Nanobody substitutions against a RelE/StbE family toxin

A tyrosine on a strand, beside a patch of helical surface, is the one aromatic residue of the site considered here. The target is a type II toxin-antitoxin mRNA interferase toxin of the RelE/StbE family, from unclassified Candidatus Peregrinibacteria, and the binder is a 115-residue nanobody. All structures and binding effects below are computed rather than measured.

Target sequence: MYKIIYSENSVKDLRKIDKSIAQRIIKKILFFSEQKDIFKFSKPLKGFGNNKYRFRIGDYRVIFKVDGTGEVRILMILNIKHRKEIYNFSN

Starting nanobody: EVQLVESGGGLVQAGESLRLSCAASGSISIIQSMGWYRQPPGKQREGVAAIVGWILPIYAESVKGRFAISKANAKNTVYLQMNSLRPEDTAVYYCKVSVGISDYWGQGTQVTVSS

Structure prediction before any mutation:
């Protein structure tokens, strides 16, 4: 189980999305945070360093990283973008 | 340190309404979420409603359309309007606030809905 943190950018992204869609995205992120292996729902982002991942939720992509100290694991939500806003995604 | 003050519980008849409030005070930087959980008699605590990222209300399916969560930004306060109450809504309702990685819980307020 992960503690979810929304970055300032992800909150700004949510404000731009239709309310009912944003609510569905948030509920899906909560579902993923409760799983033993959240990475079976995600793919890594290609690039410099391998610490960023994405969830696919309909036409949206949720960019995140995982962090933690001791027994606390953190799911940091970095961005929430429509798929056509992320055309340079590899894989 | 964060303190939570809850109010508004009580005993009502089925079909009636109640309004809960929860105010957070103390060293509050960025609210990650704030809302309510409930614990029905003999059952585990379950989520009811929350404002995520301090902007977006979400609801459990069992209360969607009947309960409404709202906020007063300047007071770090959330309100839960509970309409069309049913006996199955009977529970102790707990306010929760997440500030950074820390969670803080209220002491709970009893809501009892008689038929």
């Amino acid at each position: 189980m992960y503690k979810i943190i929304y970055s300032e950018n992800s909150v700004k992204d949510l404000r731009k999305i239709d309310k009912s869609i944003a609510q569905r995205i948030i509920k899906k992120i909560l579902f993923f945070s409760e799983q033993k292996d959240i990475f079976k729902f995600s793919k890594p982002l290609k690039g410099f360093g391998n610490n960023k991942y994405r969830f696919r939720i309909g036409d949206y992509r949720v960019i995140f990283k995982v962090d933690g100290t001791g027994e606390v694991r953190i799911l940091m939500i970095l961005n929430i973008k429509h798929r056509k806003e992320i055309y340079n995604f590899s894989n | 340190e964060v303190q939570l003050v809850e109010s508004g519980g009580g005993l009502v008849q089925a079909g009636e309404s109640l309004r809960l409030s929860c105010a957070a005070s103390g060293s509050i930087s960025i609210i990650q979420s704030m809302g309510w959980y409930r614990q029905p008699p003999g059952k585990q605590r379950e989520g009811v409603a929350a404002i995520v990222g301090w902007i977006l209300p979400i609801y459990a399916e069992s209360v969607k359309g009947r309960f409404a969560i709202s906020k007063a930004n300047a007071k770090n306060t959330v309100y839960l309007q509970m309409n069309s109450l049913r006996p199955e809504d009977t529970a102790v309702y707990y306010c929760k606030v997440s500030v950074g990685i820390s969670d803080y819980w209220g002491q709970g307020t009893q809501v009892t809905v008689s038929s």

Numbering runs sequentially along each chain, not by an antibody scheme. At the start, the binder's CDR2 residues V52, I55, L56 and I58 cover target Y6, V11, R15, A22, Q23 and I26. Binder Q32 in CDR1 meets the strand at target I5 and Y6, while CDR3 reaches target K3, I5 and I74. Each candidate is one substitution in the reference, meaning the best design so far.

The first candidate, Q to I at position 32, is predicted to underperform the reference. The glutamine rests against target I5 and hydrogen bonds to the backbone of Y6. Isoleucine's side chain cannot make that bond, a plausible cause of the loss, though the candidate has no reliable pose to confirm it.

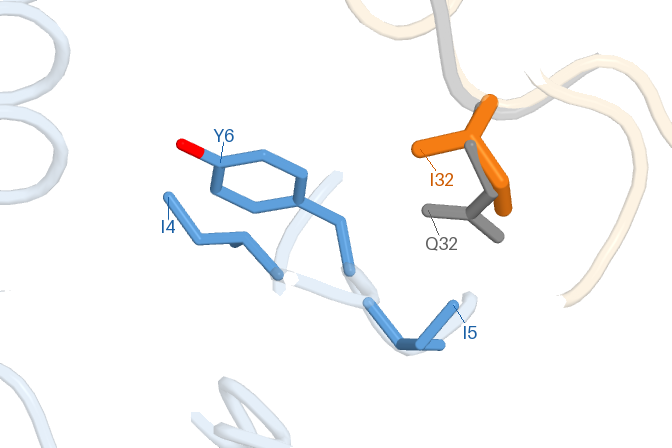
Q (gray) to I (orange) at position 32, overlaid on the reference pose, with target I4, I5 and Y6 in blue. In every panel, a dashed line is a polar contact in that particular model; the text goes by what most predictions agree on, which may be fewer bonds.

For G to W at position 53, the prediction against the reference is worse. The glycine only grazes target V11, and with tryptophan the binder cannot be placed confidently. The rigid double ring may be too bulky here.

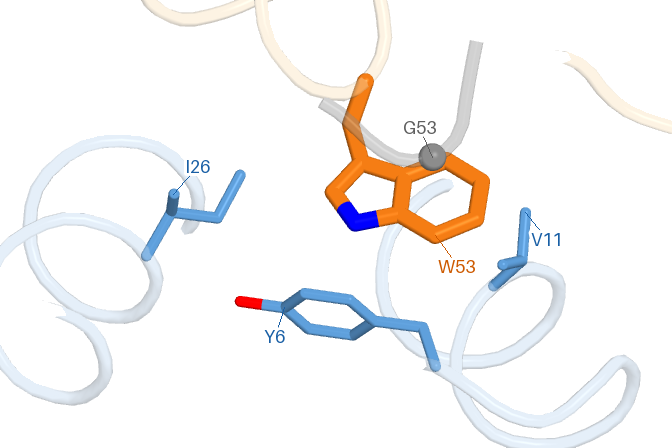
G to W at position 53, with target Y6, V11 and I26.

With S to R at position 102, the binder's hold is expected to tighten. Neither residue makes steady contact with the target from this CDR3 position, so the contacts do not explain the gain. R102 is carried forward.

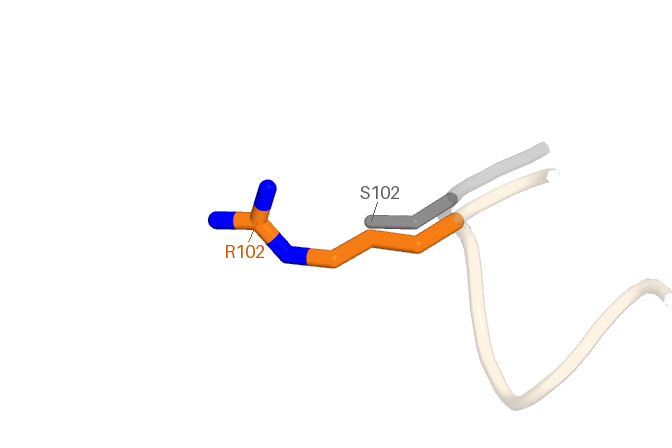
S to R at position 102, with no target residue near enough to draw.

V to I at position 52 gives a binder predicted to underperform the reference. Both side chains lie against target Y6 and I26. The extra carbon finds no new partner, but the contacts do not show why it costs anything.

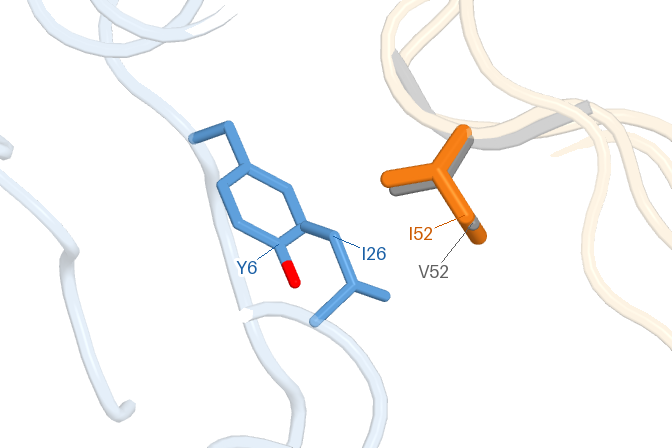
V to I at position 52, with target Y6 and I26.

For I to K at position 55, the computed result is far worse than the reference. The isoleucine sits against target V11 and R15, whereas the lysine candidate has no dependable pose. A positive charge is probably unwelcome beside a hydrophobic valine and an arginine of like charge.

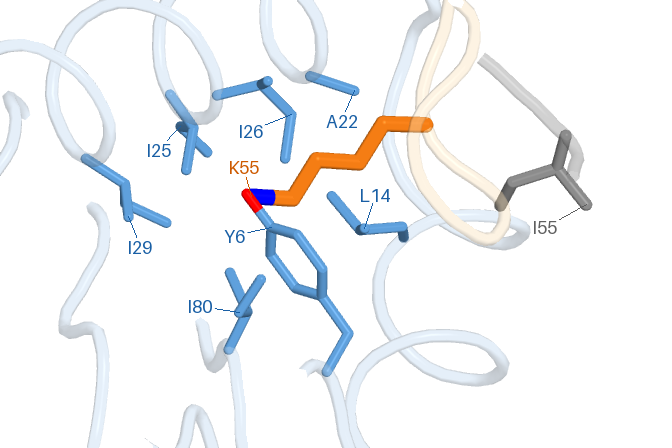
I to K at position 55, overlaid on the reference pose, with target residues including Y6, L14, A22 and I26.

With I to V at position 58, the modelled hold tightens. The isoleucine leans on target I26, while the smaller valine just brushes target L30, and the pose shifts. Binder I30 gains contact with target E8, binder Q32 with target Y6, and the backbone of binder I55 hydrogen bonds to target Q23. In exchange, binder V52 leaves target Y6, and binder I55 leaves target V11 and R15. The benefit seems to come from this reseating more than from the valine's own contact. V58 joins R102 in the reference.

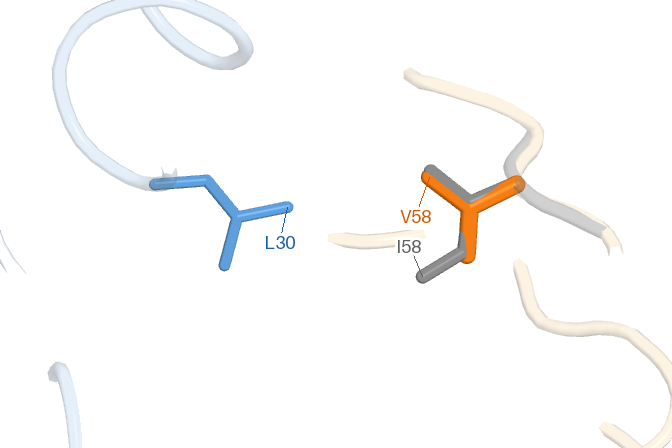
I to V at position 58, with the earlier binder overlaid on the new pose beside target L30.

Q to H at position 32 is predicted to underperform the reference by a wide margin. The glutamine now lies against both target I5 and Y6 and keeps its bond to the Y6 backbone. Histidine yields no trustworthy pose. It can form hydrogen bonds, so its failure alongside isoleucine suggests that glutamine's reach and geometry matter as well as its polarity.

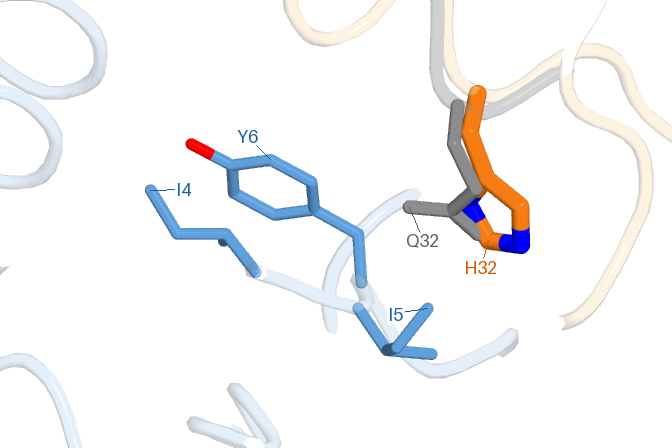
Q to H at position 32, overlaid on the reference pose, with target I4, I5 and Y6.

For V to I at position 52, now tried in the shifted pose, the prediction is about equivalent to the reference. Either residue touches target I26, and binder I55 adds a contact with target A22. Valine stays. The same substitution is unfavorable in the earlier pose, so its effect appears to depend on how the loop sits.

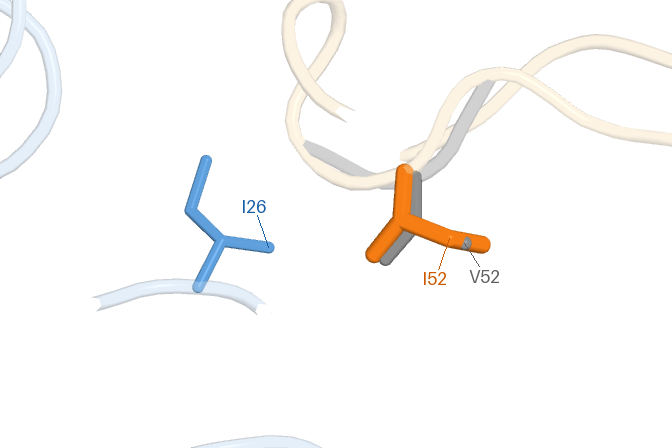
V to I at position 52, with target I26.

With G to D at position 53, the hold is expected to loosen sharply. The glycine lightly touches target Y6 and I26, and the aspartate candidate cannot be positioned reliably. A carboxylate among these largely nonpolar neighbors would probably shed water with little in return.

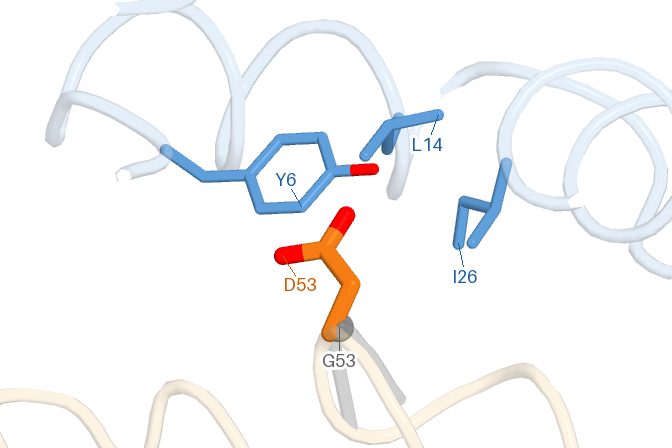
G to D at position 53, overlaid on the reference pose, with target Y6, L14 and I26.

G to L at position 53 is predicted to outperform the reference by a wide margin. Leucine settles against target Y6, which glycine hardly reaches, and neighboring binder W54 gains contacts with target V11, L14 and R15. Leucine plausibly fills a hydrophobic space without aspartate's charge or tryptophan's bulk, although the tryptophan result comes from before the pose shift. L53 is carried forward with V58 and R102.

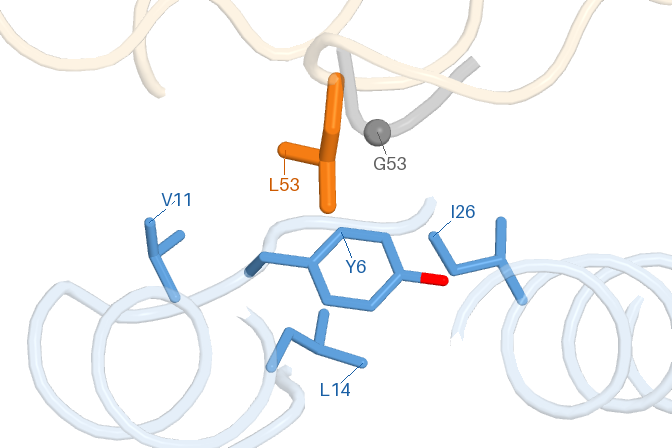
G to L at position 53, with target Y6, V11, L14 and I26.

For L to W at position 56, the computed result is far worse than the reference. Leucine lies along target Q23, I26 and K27. Tryptophan leaves K27 and adds target L14, R15 and A22 as the pose moves. New contacts also form elsewhere, including hydrogen bonds to target Q23 and K3, but binder I30, Q32 and W54 lose their packing against target E8, Y6 and V11, respectively. The large ring seems to gain its contacts by displacing a better overall fit.

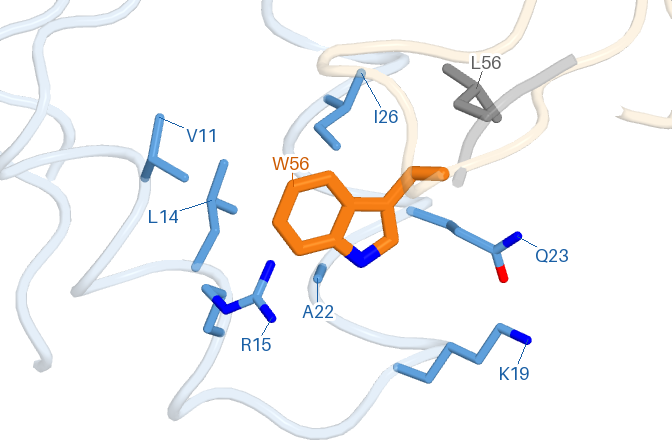
L to W at position 56, with target residues including L14, R15, A22, Q23 and I26.

With L to S at position 56, the predicted hold loosens. Serine still meets target Q23 and I26 but no longer reaches K27. A short polar side chain probably covers this helical surface less well than leucine does.

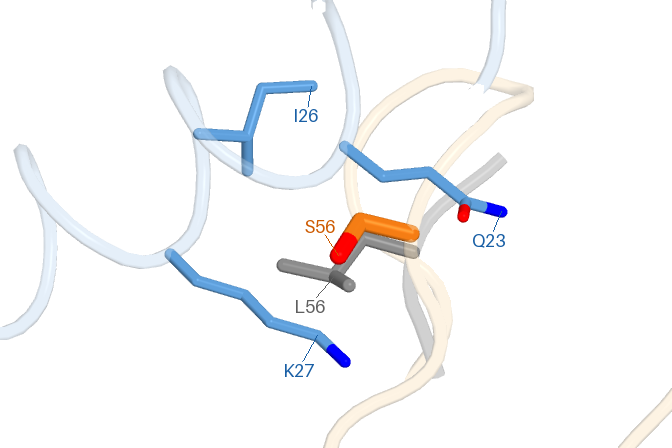
L to S at position 56, with target Q23, I26 and K27.

V to P at position 58 is predicted to fall far short of the reference. Both residues only skim target L30, and the contact changes lie elsewhere. Binder L53 gains target V11, but binder I55 loses its backbone bond to target Q23, and binder L56 comes off target Q23 and I26. Proline restricts the backbone and lacks an amide hydrogen, which may distort the preceding loop.

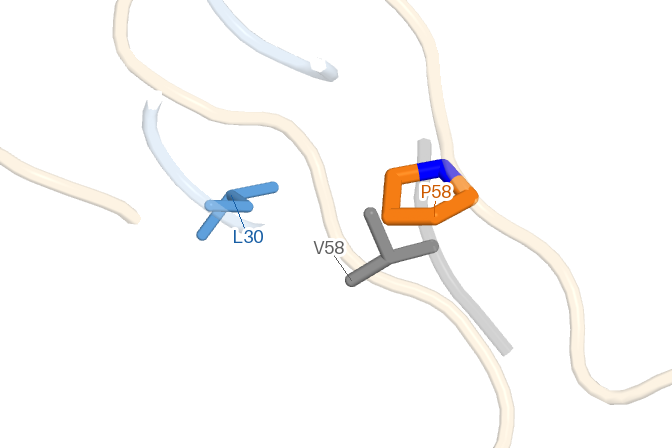
V to P at position 58, with target L30.

For W to D at position 54, the prediction is about level with the reference. Tryptophan covers target V11, L14 and R15, whereas aspartate only grazes R15, and binder L53 picks up target V11. The ring's contacts appear dispensable, perhaps because the leucine partly compensates. W54 stays.

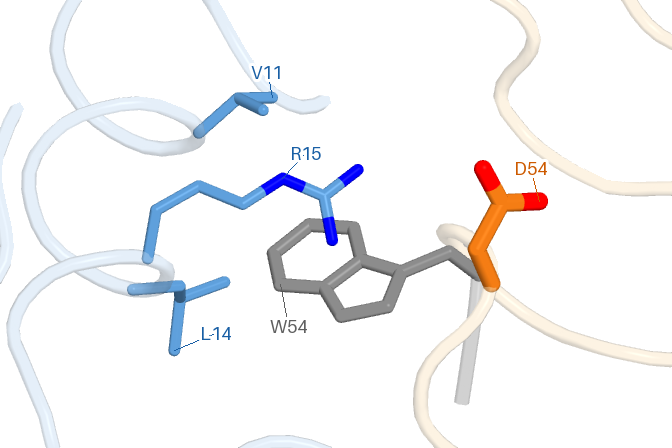
W to D at position 54, with target V11, L14 and R15.

With I to L at position 30, the binder's hold is expected to stay about the same. Leucine keeps the contact with target E8 and adds V11, which binder L53 also gains. Meanwhile binder W54 loses target V11, L14 and R15. These changes may offset one another, and the reference keeps I30.

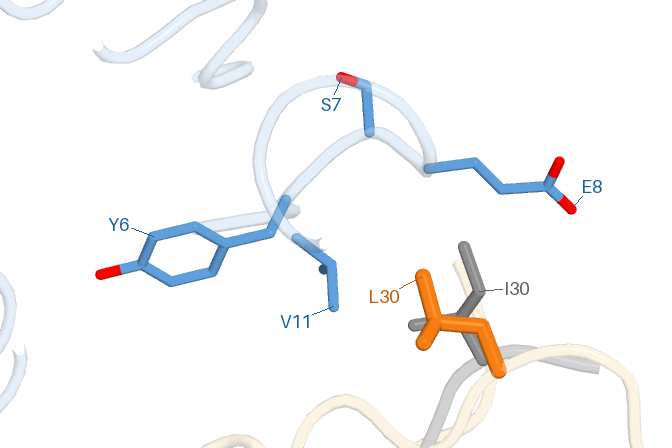
I to L at position 30, with target Y6, S7, E8 and V11.

I to L at position 101 is predicted to perform like the reference. The backbone hydrogen bond from this position to target K3 persists, and leucine adds contacts with target I5 and I74. That extra packing brings no clear benefit, so I101 stays.

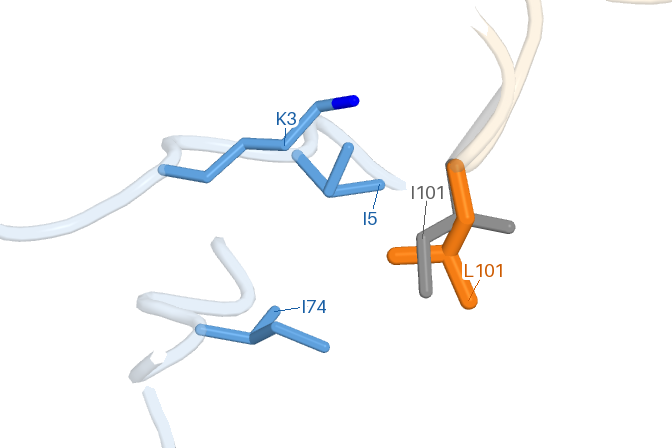
I to L at position 101, with target K3, I5 and I74.

For L to G at position 56, the computed result is far worse than the reference. Glycine removes the side chain that covers target Q23, I26 and K27, and no credible pose emerges. Lost packing and a more flexible loop could both contribute. Taken with serine and tryptophan, this suggests a need for a medium-sized hydrophobic residue.

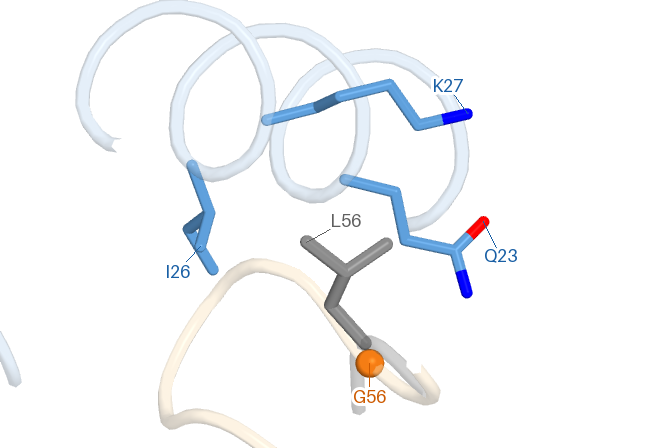
L to G at position 56, overlaid on the reference pose, with target Q23, I26 and K27.

With D to Y at position 103, the modelled hold is roughly unchanged. Aspartate forms a salt bridge with target K3, while tyrosine lies against that lysine instead. Binder W54 also loses target V11, L14 and R15. The charge pair seems replaceable by packing, but the substitution is not kept.

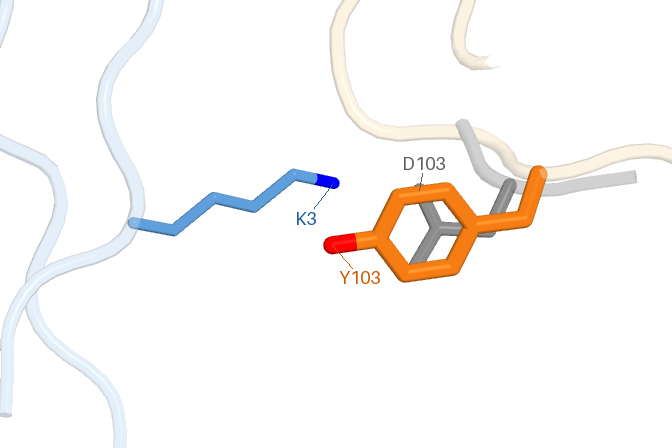
D to Y at position 103, with target K3.

The best design overall combines G to L at position 53, I to V at position 58 and S to R at position 102. It is predicted to be far better than the starting nanobody, and its interface is modelled with confidence.

Final nanobody: EVQLVESGGGLVQAGESLRLSCAASGSISIIQSMGWYRQPPGKQREGVAAIVLWILPVYAESVKGRFAISKANAKNTVYLQMNSLRPEDTAVYYCKVSVGIRDYWGQGTQVTVSS

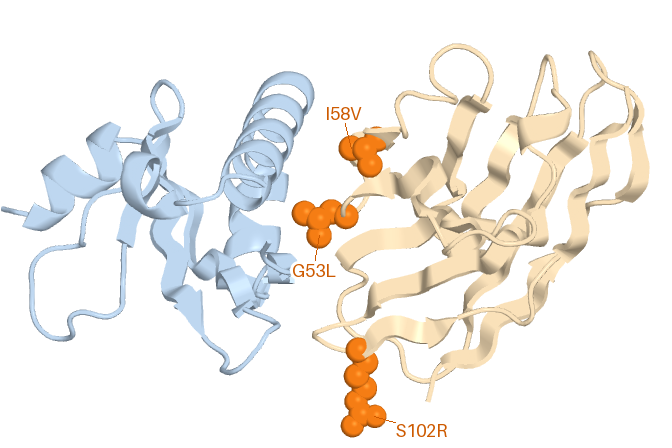
The final complex, with the target in pale blue, the binder in pale orange and the side chains that differ from the start as orange spheres.

The predictions favor a binder that lays a hydrophobic CDR2 across target Y6 and the helical surface around I26, while hydrogen bonding to the strand. On the binder, that means leucine at 53 against target Y6, leucine at 56 along target Q23, I26 and K27, and glutamine at 32 for the bond to the Y6 backbone. Binder V52 and I55 complete the patch, with the I55 backbone bonded to target Q23. Valine at 58 is favored, apparently for how it seats the loop, and arginine at 102 for reasons the contacts leave open. Binder positions 30, 54, 101 and 103 each tolerate the one alternative tried.

The predictions disfavor aspartate at 53 and lysine at 55, tryptophan at 53 or 56, serine or glycine at 56, proline at 58, and isoleucine or histidine at 32. In the middle of this site they reward uncharged, medium-sized side chains that preserve the fit of their neighbors.